Nanobody substitutions against an N-acetyltransferase domain protein

The target is an N-acetyltransferase domain-containing protein from Chloroflexota.

Target sequence: MKIELNLINESHVGEKYVDWLNDYDVVRYTEQRFTHHKESEIKSYVKHILSSESEFLYGIFHEGIHIGNIKIGPINTQHQVADIGYIIGEKTYWGKGVMTEAIRIASGYCKEIYKLKKITAGVYENNKASIKELQNNGFKQEGILRSQVDFEGDRINVLLFGKLL

Starting nanobody, numbered sequentially along the chain: QVQLQESGGGLVQAGGSLRLSCAVSGSDLGRFSMDWYRQAPGKQRELVASLNVKGMKIYADSVKGRFTITRDNAKNTVYLQMNSLKPEDTAVYYCHAVRLDSSERGYLIEYWGQGTQVTVSS

Predicted structure:
């Protein structure tokens, strides 16, 4: 499946994007699950990222359709390292290798455009799909934050992954 | 049609300064991440400094605090200010422009200048 990553702006914040962040299935394994998200707040967040020199919010697109996001940064320019975070908001695109491919493309941008030496990601231990997507992209587990989050009434670990570029 | 032309190289005493310029023609400078690379005799080409479209700068450890990358959008030119020069900075310096081709997944479009010699005498 051919996807494209393009930096987004406030014009990409429409009803679908708002619906993603308010859909528990979409945000279940993220900190976004605790908040009802208003369009104005999401636009303000996107505007903030656009003004940042060290944060890059990409939309994931298939045939011009905005289906998810992947964020790079904040970038630590002293150590040339950044965290990544991602979602696929359109559920019909789940289980089709879209996120694995998006992470691959974003990793290339991190290496070739942003001159990073390493990228990292934190993942809830029960988010099996995300763990596999990272492993398919050559990320390796580097640590465990024990009992880090309350997930639906249980304490769970957060796994720390890294990829050398 | 995109072309990069470096200038400002030359011979300088250790401890001295030079400013390299890279004039971009055939496209707007603002579309590119702009880099300076250098290649010393017998060594591989190495990144010296990078400036992306949002103004984020990266420097090689060997030049941090001594070199500064900047751009002048009105002149369509990127600069490398090189202070406190050392003999180890002797190299051919290359301007490099890179952007994403939005029509190609993971594809980079890149251009290189022809290089300008910097020689630092002890």
């Amino acid at each position: 499946m051919k996807i494209e990553l393009n930096l987004i702006n406030e014009s990409h914040v429409g009803e679908k994007y708002v619906d993603w962040l308010n859909d528990y299935d979409v945000v279940r394994y993220t900190e976004q699950r605790f908040t009802h998200h208003k369009e104005s707040e999401i636009k303000s967040y996107v505007k903030h990222i656009l003004s940042s020199e060290s944060e890059f919010l990409y939309g994931i697109f298939h045939e011009g359709i905005h289906i998810g996001n992947i964020k790079i940064g904040p970038i630590n320019t002293q150590h040339q390292v950044a965290d990544i975070g991602y979602i696929i908001g359109e559920k019909t695109y789940w289980g089709k290798g879209v996120m694995t491919e998006a992470i691959r493309i974003a990793s290339g941008y991190c290496k070739e455009i942003y001159k990073l030496k390493k990228i990292t990601a934190g993942v809830y231990e029960n988010n099996k799909a995300s763990i596999k997507e990272l492993q398919n992209n050559g990320f390796k587990q580097e640590g465990i934050l024990r009992s880090q989050v309350d997930f639906e009434g249980d304490r769970i670990n957060v796994l720390l992954f890294g990829k050398l570029l | 049609q995109v072309q990069l032309q470096e200038s400002g190289g030359g011979l300088v005493q250790a401890g001295g300064s030079l400013r390299l310029s890279c004039a971009v023609s055939g496209s707007d400078l603002g579309r590119f991440s702009m880099d300076w690379y250098r290649q010393a005799p017998g060594k591989q080409r190495e990144l010296v400094a990078s400036l992306n479209v949002k103004g984020m700068k990266i420097y090689a450890d060997s030049v941090k605090g001594r070199f500064t990358i900047t751009r002048d959008n009105a002149k369509n030119t990127v600069y490398l200010q090189m202070n406190s020069l050392k003999p180890e900075d002797t190299a051919v310096y290359y301007c490099h422009a890179v952007r994403l081709d939005s029509s190609e997944r993971g594809y980079l479009i890149e251009y290189w200048g022809q290089g300008t010699q910097v020689t630092v005498s002890s």

All structures and binding effects described here are computed, not measured.

Problem. With the starting nanobody as the reference, what does E104V in CDR3 do?

Solution. The variant is predicted to bind more weakly, and the reference stays. The binder's Glu104 has no steady partner on the target, yet with valine the nanobody cannot be placed reliably. The contacts do not explain this.

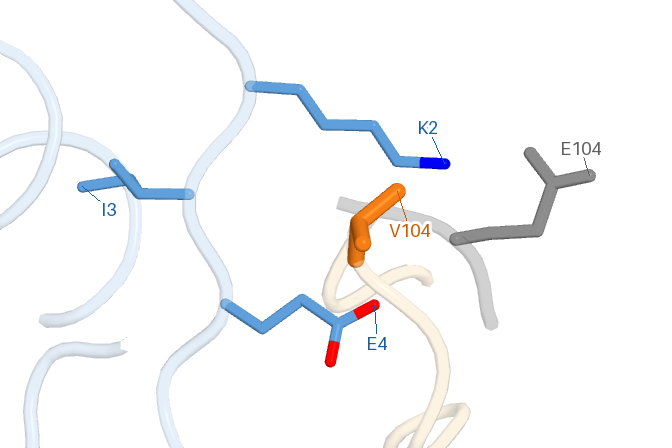
E104V overlaid on the reference pose near target Lys2, Ile3 and Glu4, with the old side chain gray, the new one orange and target residues blue. Throughout, dashed lines are the polar contacts of just the one model drawn; the text follows the consensus of the predictions, so the two can differ.

Problem. How does R105P, one position along, fare?

Solution. Weaker binding is predicted, so it is dropped. The binder's Arg105 only grazes target Lys2, Ile3, Arg104 and Ile105, but proline leaves the pose uncertain. Losing the long, charged side chain may matter more than those light contacts suggest.

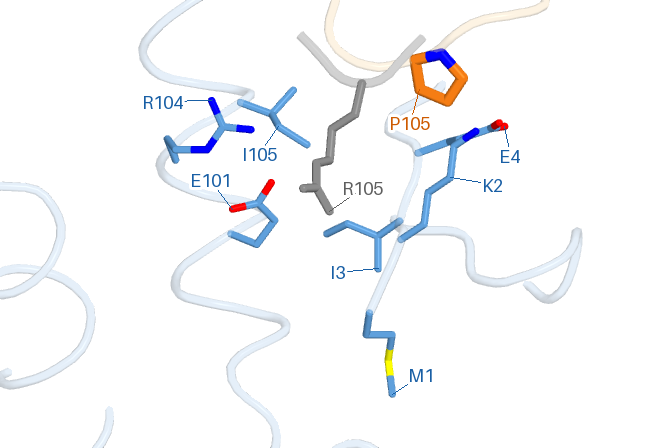
R105P overlaid on the reference pose, with target Lys2, Glu101, Arg104 and Ile105.

Problem. What about an aromatic side chain there, R105Y?

Solution. This too is predicted to bind more weakly and is discarded. Tyrosine offers bulk without proline's backbone restriction, yet no dependable pose emerges. Both replacements remove a flexible, positive side chain, which suggests that arginine itself suits this spot.

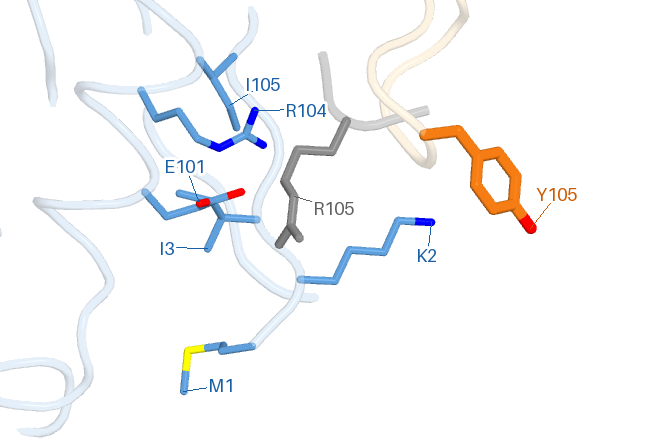
R105Y overlaid on the reference pose, with target Lys2, Glu101, Arg104 and Ile105.

Problem. What follows from S102R, also in CDR3?

Solution. The nanobody is predicted to bind more weakly, so serine stays. The binder's Ser102 brushes Glu4 and Asn6 on a target strand. Arginine could in principle pair with the glutamate, but the complex becomes uncertain, perhaps because the larger side chain fits poorly.

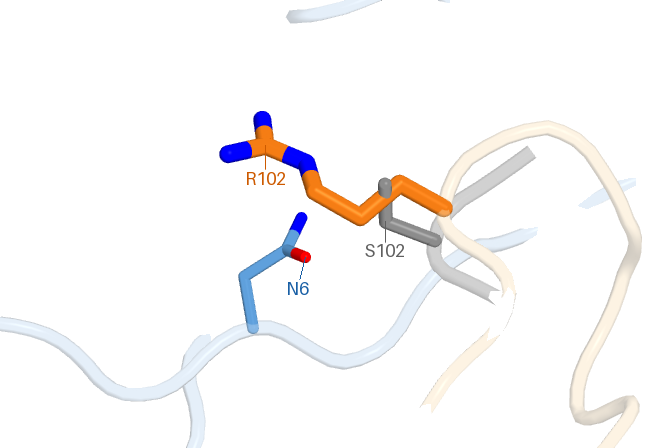
S102R beside target Asn6.

Problem. What happens with G106P in the same loop?

Solution. The prediction is weaker binding, and the reference is unchanged. The binder's Gly106 makes only glancing contact with target Ile105, and the proline variant has no clear placement. Glycine allows backbone angles that proline forbids, and the loop may need them.

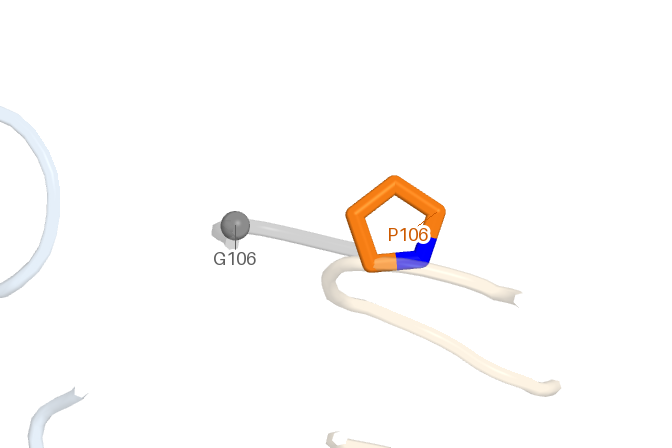
G106P overlaid on the reference pose, with no target residue close enough to draw.

Problem. This round shortens a CDR2 side chain with I58A. What is the effect?

Solution. It is predicted to bind more weakly and is set aside. The binder's Ile58 rests against target Thr77 and Gln80. Alanine probably cannot fill that space, and the pose is no longer well defined.

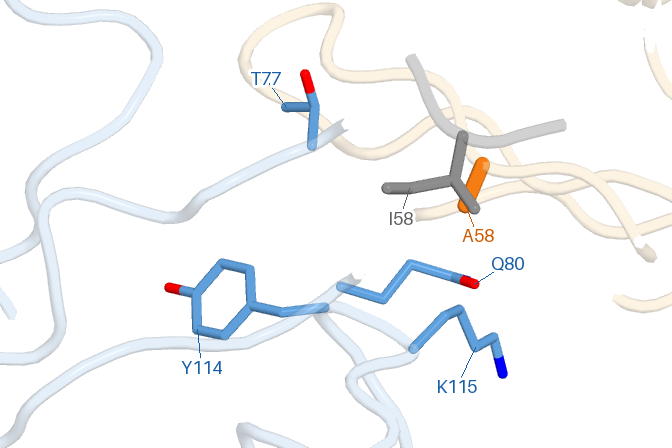
I58A with target Thr77, Gln80, Tyr114 and Lys115.

Problem. How does the CDR3 pair L100A + S103N compare with the reference?

Solution. The pair is predicted to bind more weakly, and neither substitution is kept. The binder's Leu100 covers Tyr109 and Ile113 on a target helix, while its Ser103 skims target Lys2 and Glu4. The variant's position is unresolved. Lost hydrophobic surface is a plausible cause, but the two effects cannot be separated.

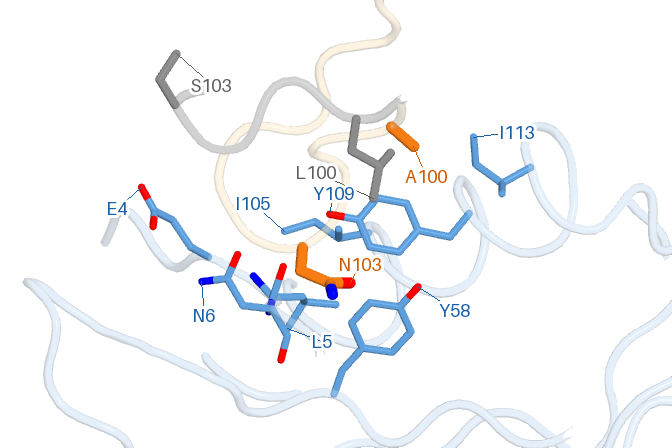
L100A + S103N overlaid on the reference pose, with target Glu4, Asn6, Tyr109 and Ile113.

Problem. What do two leucines in CDR2, N52L + M56L, bring?

Solution. This variant is predicted to bind more tightly and becomes the reference. The binder's Asn52 only grazes target Phe56 and Tyr114, whereas Leu52 settles against Tyr114. Its Leu56 keeps methionine's contacts with target Ile75 and Thr77, giving up Tyr114 and adding Ser54. The binder's Lys54 also gains target Glu53. A nonpolar side chain beside the tyrosine ring may help, though the credit belongs to the pair.

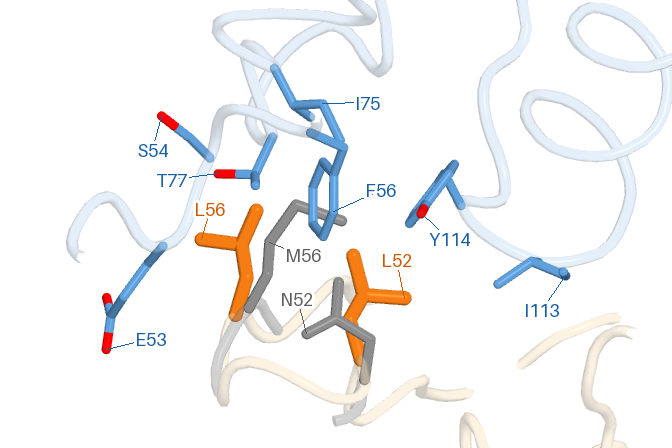
N52L + M56L with target Ser54, Phe56, Ile75, Thr77 and Tyr114.

Problem. What comes of L52Y + S103E, in CDR2 and CDR3?

Solution. Much weaker binding is predicted, so the reference holds. The binder's Leu52 lies against target Tyr114 and its Ser103 just reaches target Glu4, but the variant has no reliable pose. Tyrosine may crowd its site, or the new glutamate may repel Glu4.

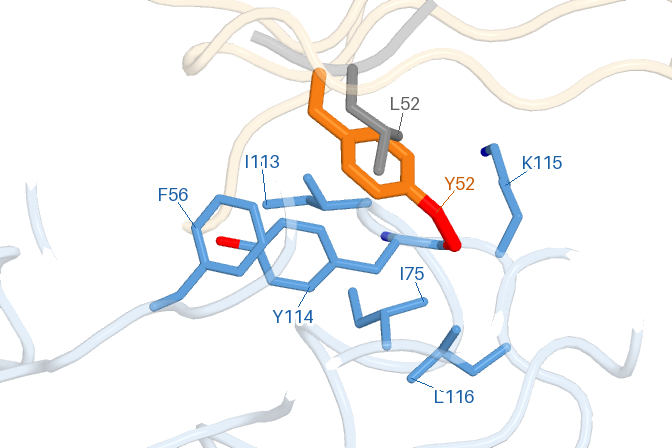
L52Y with target Phe56, Ile75, Ile113 and Tyr114.

Problem. How does the nanobody respond to K54I in CDR2?

Solution. It is predicted to bind far more weakly, and lysine stays. The binder's Lys54 hydrogen-bonds to the backbone of target Ile49, Ser52 and Glu55, and lies along Glu53 and Phe56. A lysine's charged tip suits backbone carbonyls where a helix gives way to a loop. Isoleucine's side chain cannot donate hydrogen bonds, which probably explains why the pose becomes uncertain.

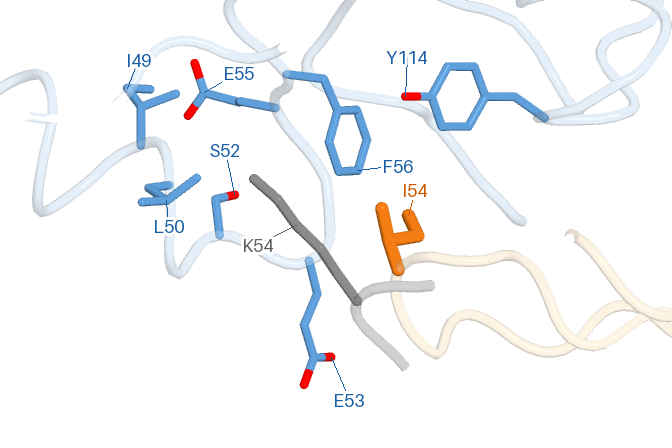
K54I with target Ile49, Ser52, Glu53, Glu55 and Phe56.

Problem. What if that position stays polar and CDR1 changes too, in S33I + K54N?

Solution. The result is again much weaker predicted binding, and both are dropped. No trustworthy pose is found. Asparagine can donate hydrogen bonds but lacks lysine's reach and charge. Replacing the binder's Ser33, which lightly touches target Ile113, may also contribute.

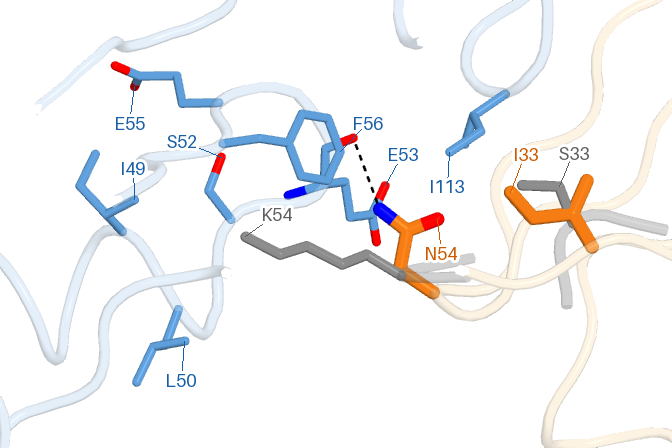
S33I + K54N with target Ile49, Ser52, Glu55, Phe56 and Ile113.

Problem. What does trimming a CDR3 aromatic with Y107S do?

Solution. The nanobody is predicted to bind more tightly, and this is the new reference. Neither tyrosine nor serine holds a steady contact with the target, but the binder's Arg105 now rests against target Lys2. The benefit may be indirect, through the way the loop settles.

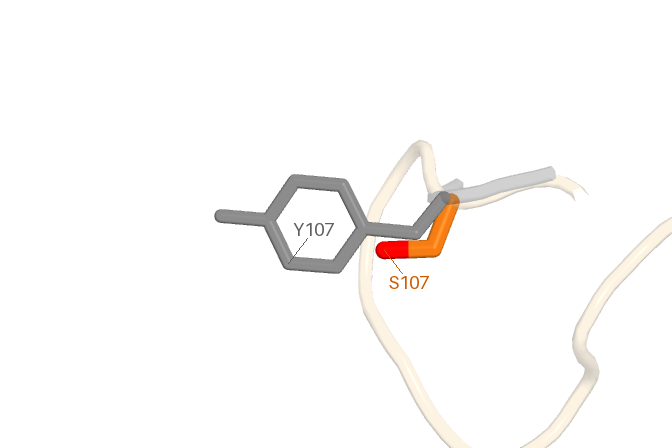
Y107S, with no target residue close enough to draw.

Problem. How does L108F, next door in CDR3, fare?

Solution. Predicted binding is about the same, so the reference keeps leucine. Phenylalanine retains leucine's contacts with target Tyr109, Glu112 and Ile113 and adds target Gly108, while the binder's Arg105 loses target Lys2. The helix seems to accept either hydrophobic side chain.

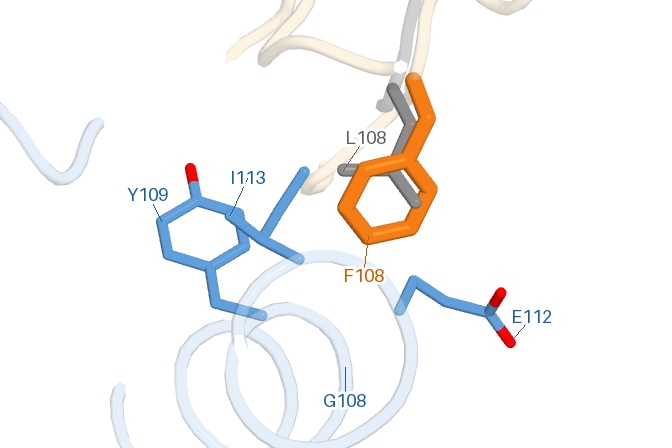
L108F with target Gly108, Tyr109, Glu112 and Ile113.

Problem. What is the effect of I58R in CDR2?

Solution. The variant is predicted to bind far more weakly and is discarded. Isoleucine's fit against target Thr77 and Gln80 gives way to an undefined pose. Arginine might also be repelled by target Lys115 nearby. Together with the alanine round, this suggests a need for a medium-sized nonpolar side chain.

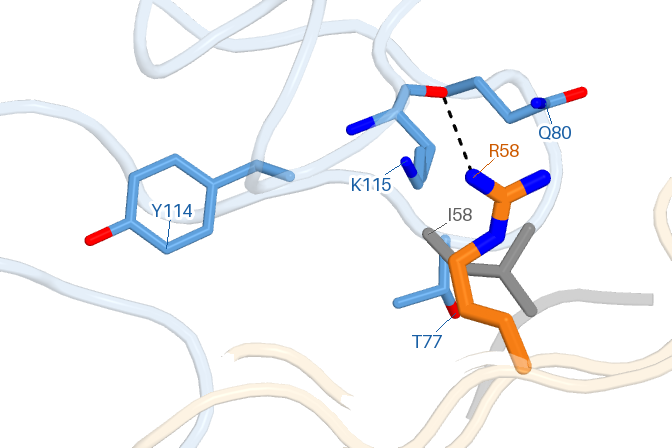
I58R with target Thr77, Gln80, Tyr114 and Lys115.

Problem. Both CDR2 leucines change in L52A + L56I. What follows?

Solution. The pair is predicted to bind much more weakly, so the leucines remain. The binder's Ala52 still touches target Tyr114, and its Ile58 gains target Lys115. However, where Leu56 spans target Glu53, Ser54, Ile75 and Thr77, Ile56 meets only Ile75. Isoleucine branches closer to the backbone and may fit less well, although alanine's smaller surface could matter too.

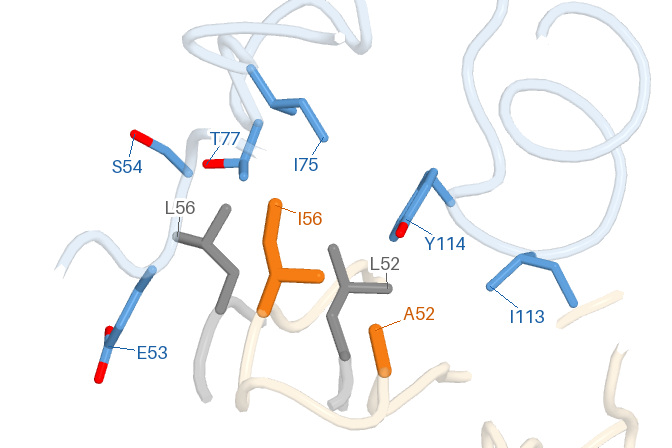
L52A + L56I with target Glu53, Ser54, Ile75, Thr77 and Tyr114.

Problem. What happens with S33T + L100P, in CDR1 and CDR3?

Solution. Tighter binding is predicted, and both enter the reference. Where the binder's Ser33 only grazes target Ile113, Thr33 sits against it and hydrogen-bonds to its backbone. The binder's Pro100 keeps leucine's contacts with target Tyr109 and Ile113 but loses target Tyr58, and the binder's Ile58 gains target Lys115. Threonine offers both a hydroxyl and a methyl group, and proline may stiffen the loop, but neither is tested alone.

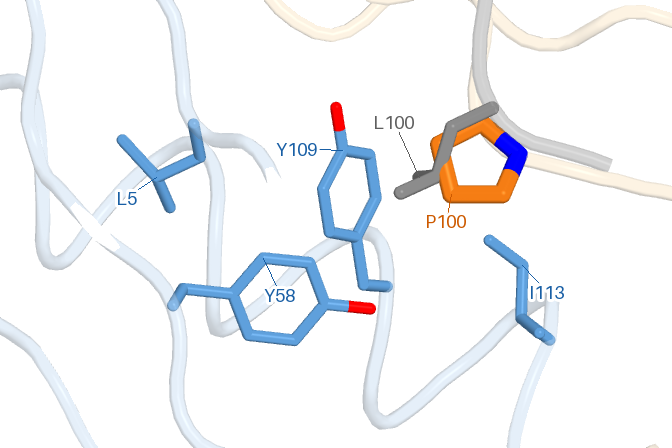
L100P with target Leu5, Tyr58, Tyr109 and Ile113.

Problem. How does L52E + G106V, in CDR2 and CDR3, compare?

Solution. It is predicted to bind far more weakly and is not carried forward. The variant cannot be positioned with confidence. Glutamate puts a charge where the binder's Leu52 meets target Tyr114, and valine restricts the backbone where its Gly106 skims target Ile105 and Tyr109. Either could be responsible.

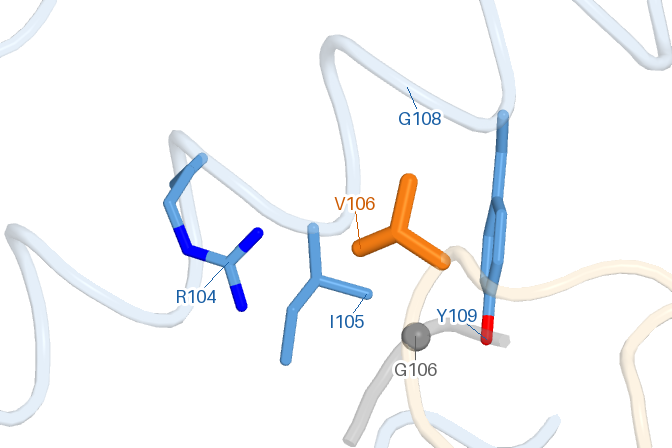
G106V overlaid on the reference pose, with target Arg104, Ile105, Gly108 and Tyr109.

Problem. What does one extra carbon in CDR2, V53I, do?

Solution. The variant is predicted to bind more tightly and becomes the reference. Valine and isoleucine both lean on target Phe56, so no new partner explains the gain. The longer side chain may cover the ring more fully.

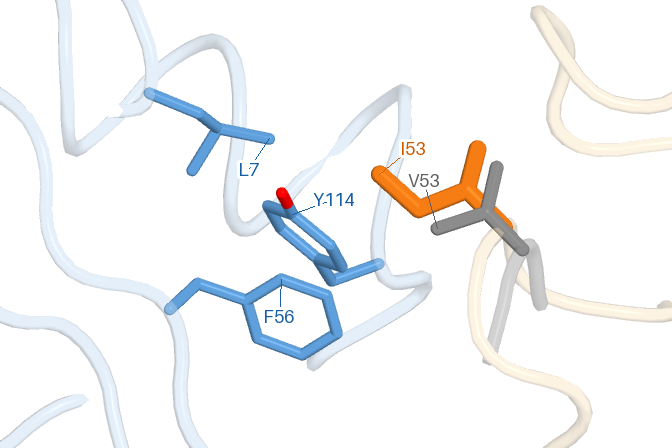
V53I with target Leu7, Phe56 and Tyr114.

The best design carries S33T + N52L + V53I + M56L + L100P + Y107S. It is predicted to bind far more tightly than the start, with a confidently modelled interface.

Final sequence: QVQLQESGGGLVQAGGSLRLSCAVSGSDLGRFTMDWYRQAPGKQRELVASLLIKGLKIYADSVKGRFTITRDNAKNTVYLQMNSLKPEDTAVYYCHAVRPDSSERGSLIEYWGQGTQVTVSS

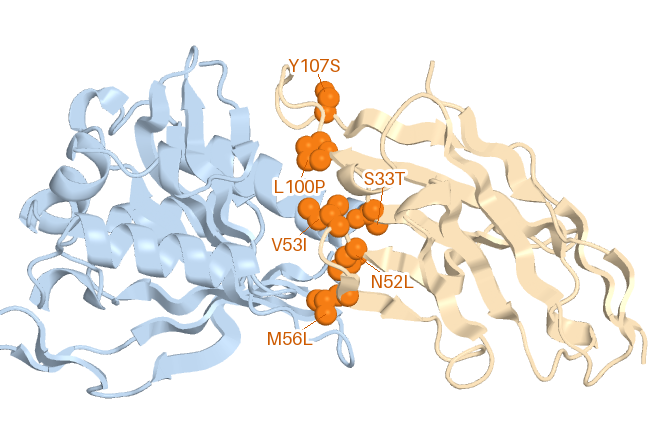
The whole final complex, with the target pale blue, the binder pale orange and the side chains that differ from the start as orange spheres.

In CDR2, the predictions favor Lys54 reaching the backbone of target Ile49, Ser52 and Glu55, surrounded by medium-sized hydrophobic side chains. The binder's Leu52 meets target Tyr114, its Ile53 meets Phe56, its Leu56 meets Ile75 and Thr77, and its Ile58 meets Thr77, Gln80 and Lys115.

On the target helix bearing Tyr109 and Ile113, they favor nonpolar cover from the binder's Val98, Pro100 and leucine or phenylalanine at 108, with Thr33 adding a backbone hydrogen bond. Target Lys115 forms a salt bridge with the binder's Asp35 and is flanked by its Leu47 and Ser50, though these positions are never varied. In the final model, the binder's Arg105 pairs with target Glu101, despite the like charge of target Arg104 nearby.

The predictions argue against replacing the binder's Lys54, Arg105 or Gly106, shrinking or charging its Ile58, and putting arginine at 102. Positions without steady target contacts also deserve care: they favor keeping the binder's Glu104 and having serine rather than tyrosine at 107.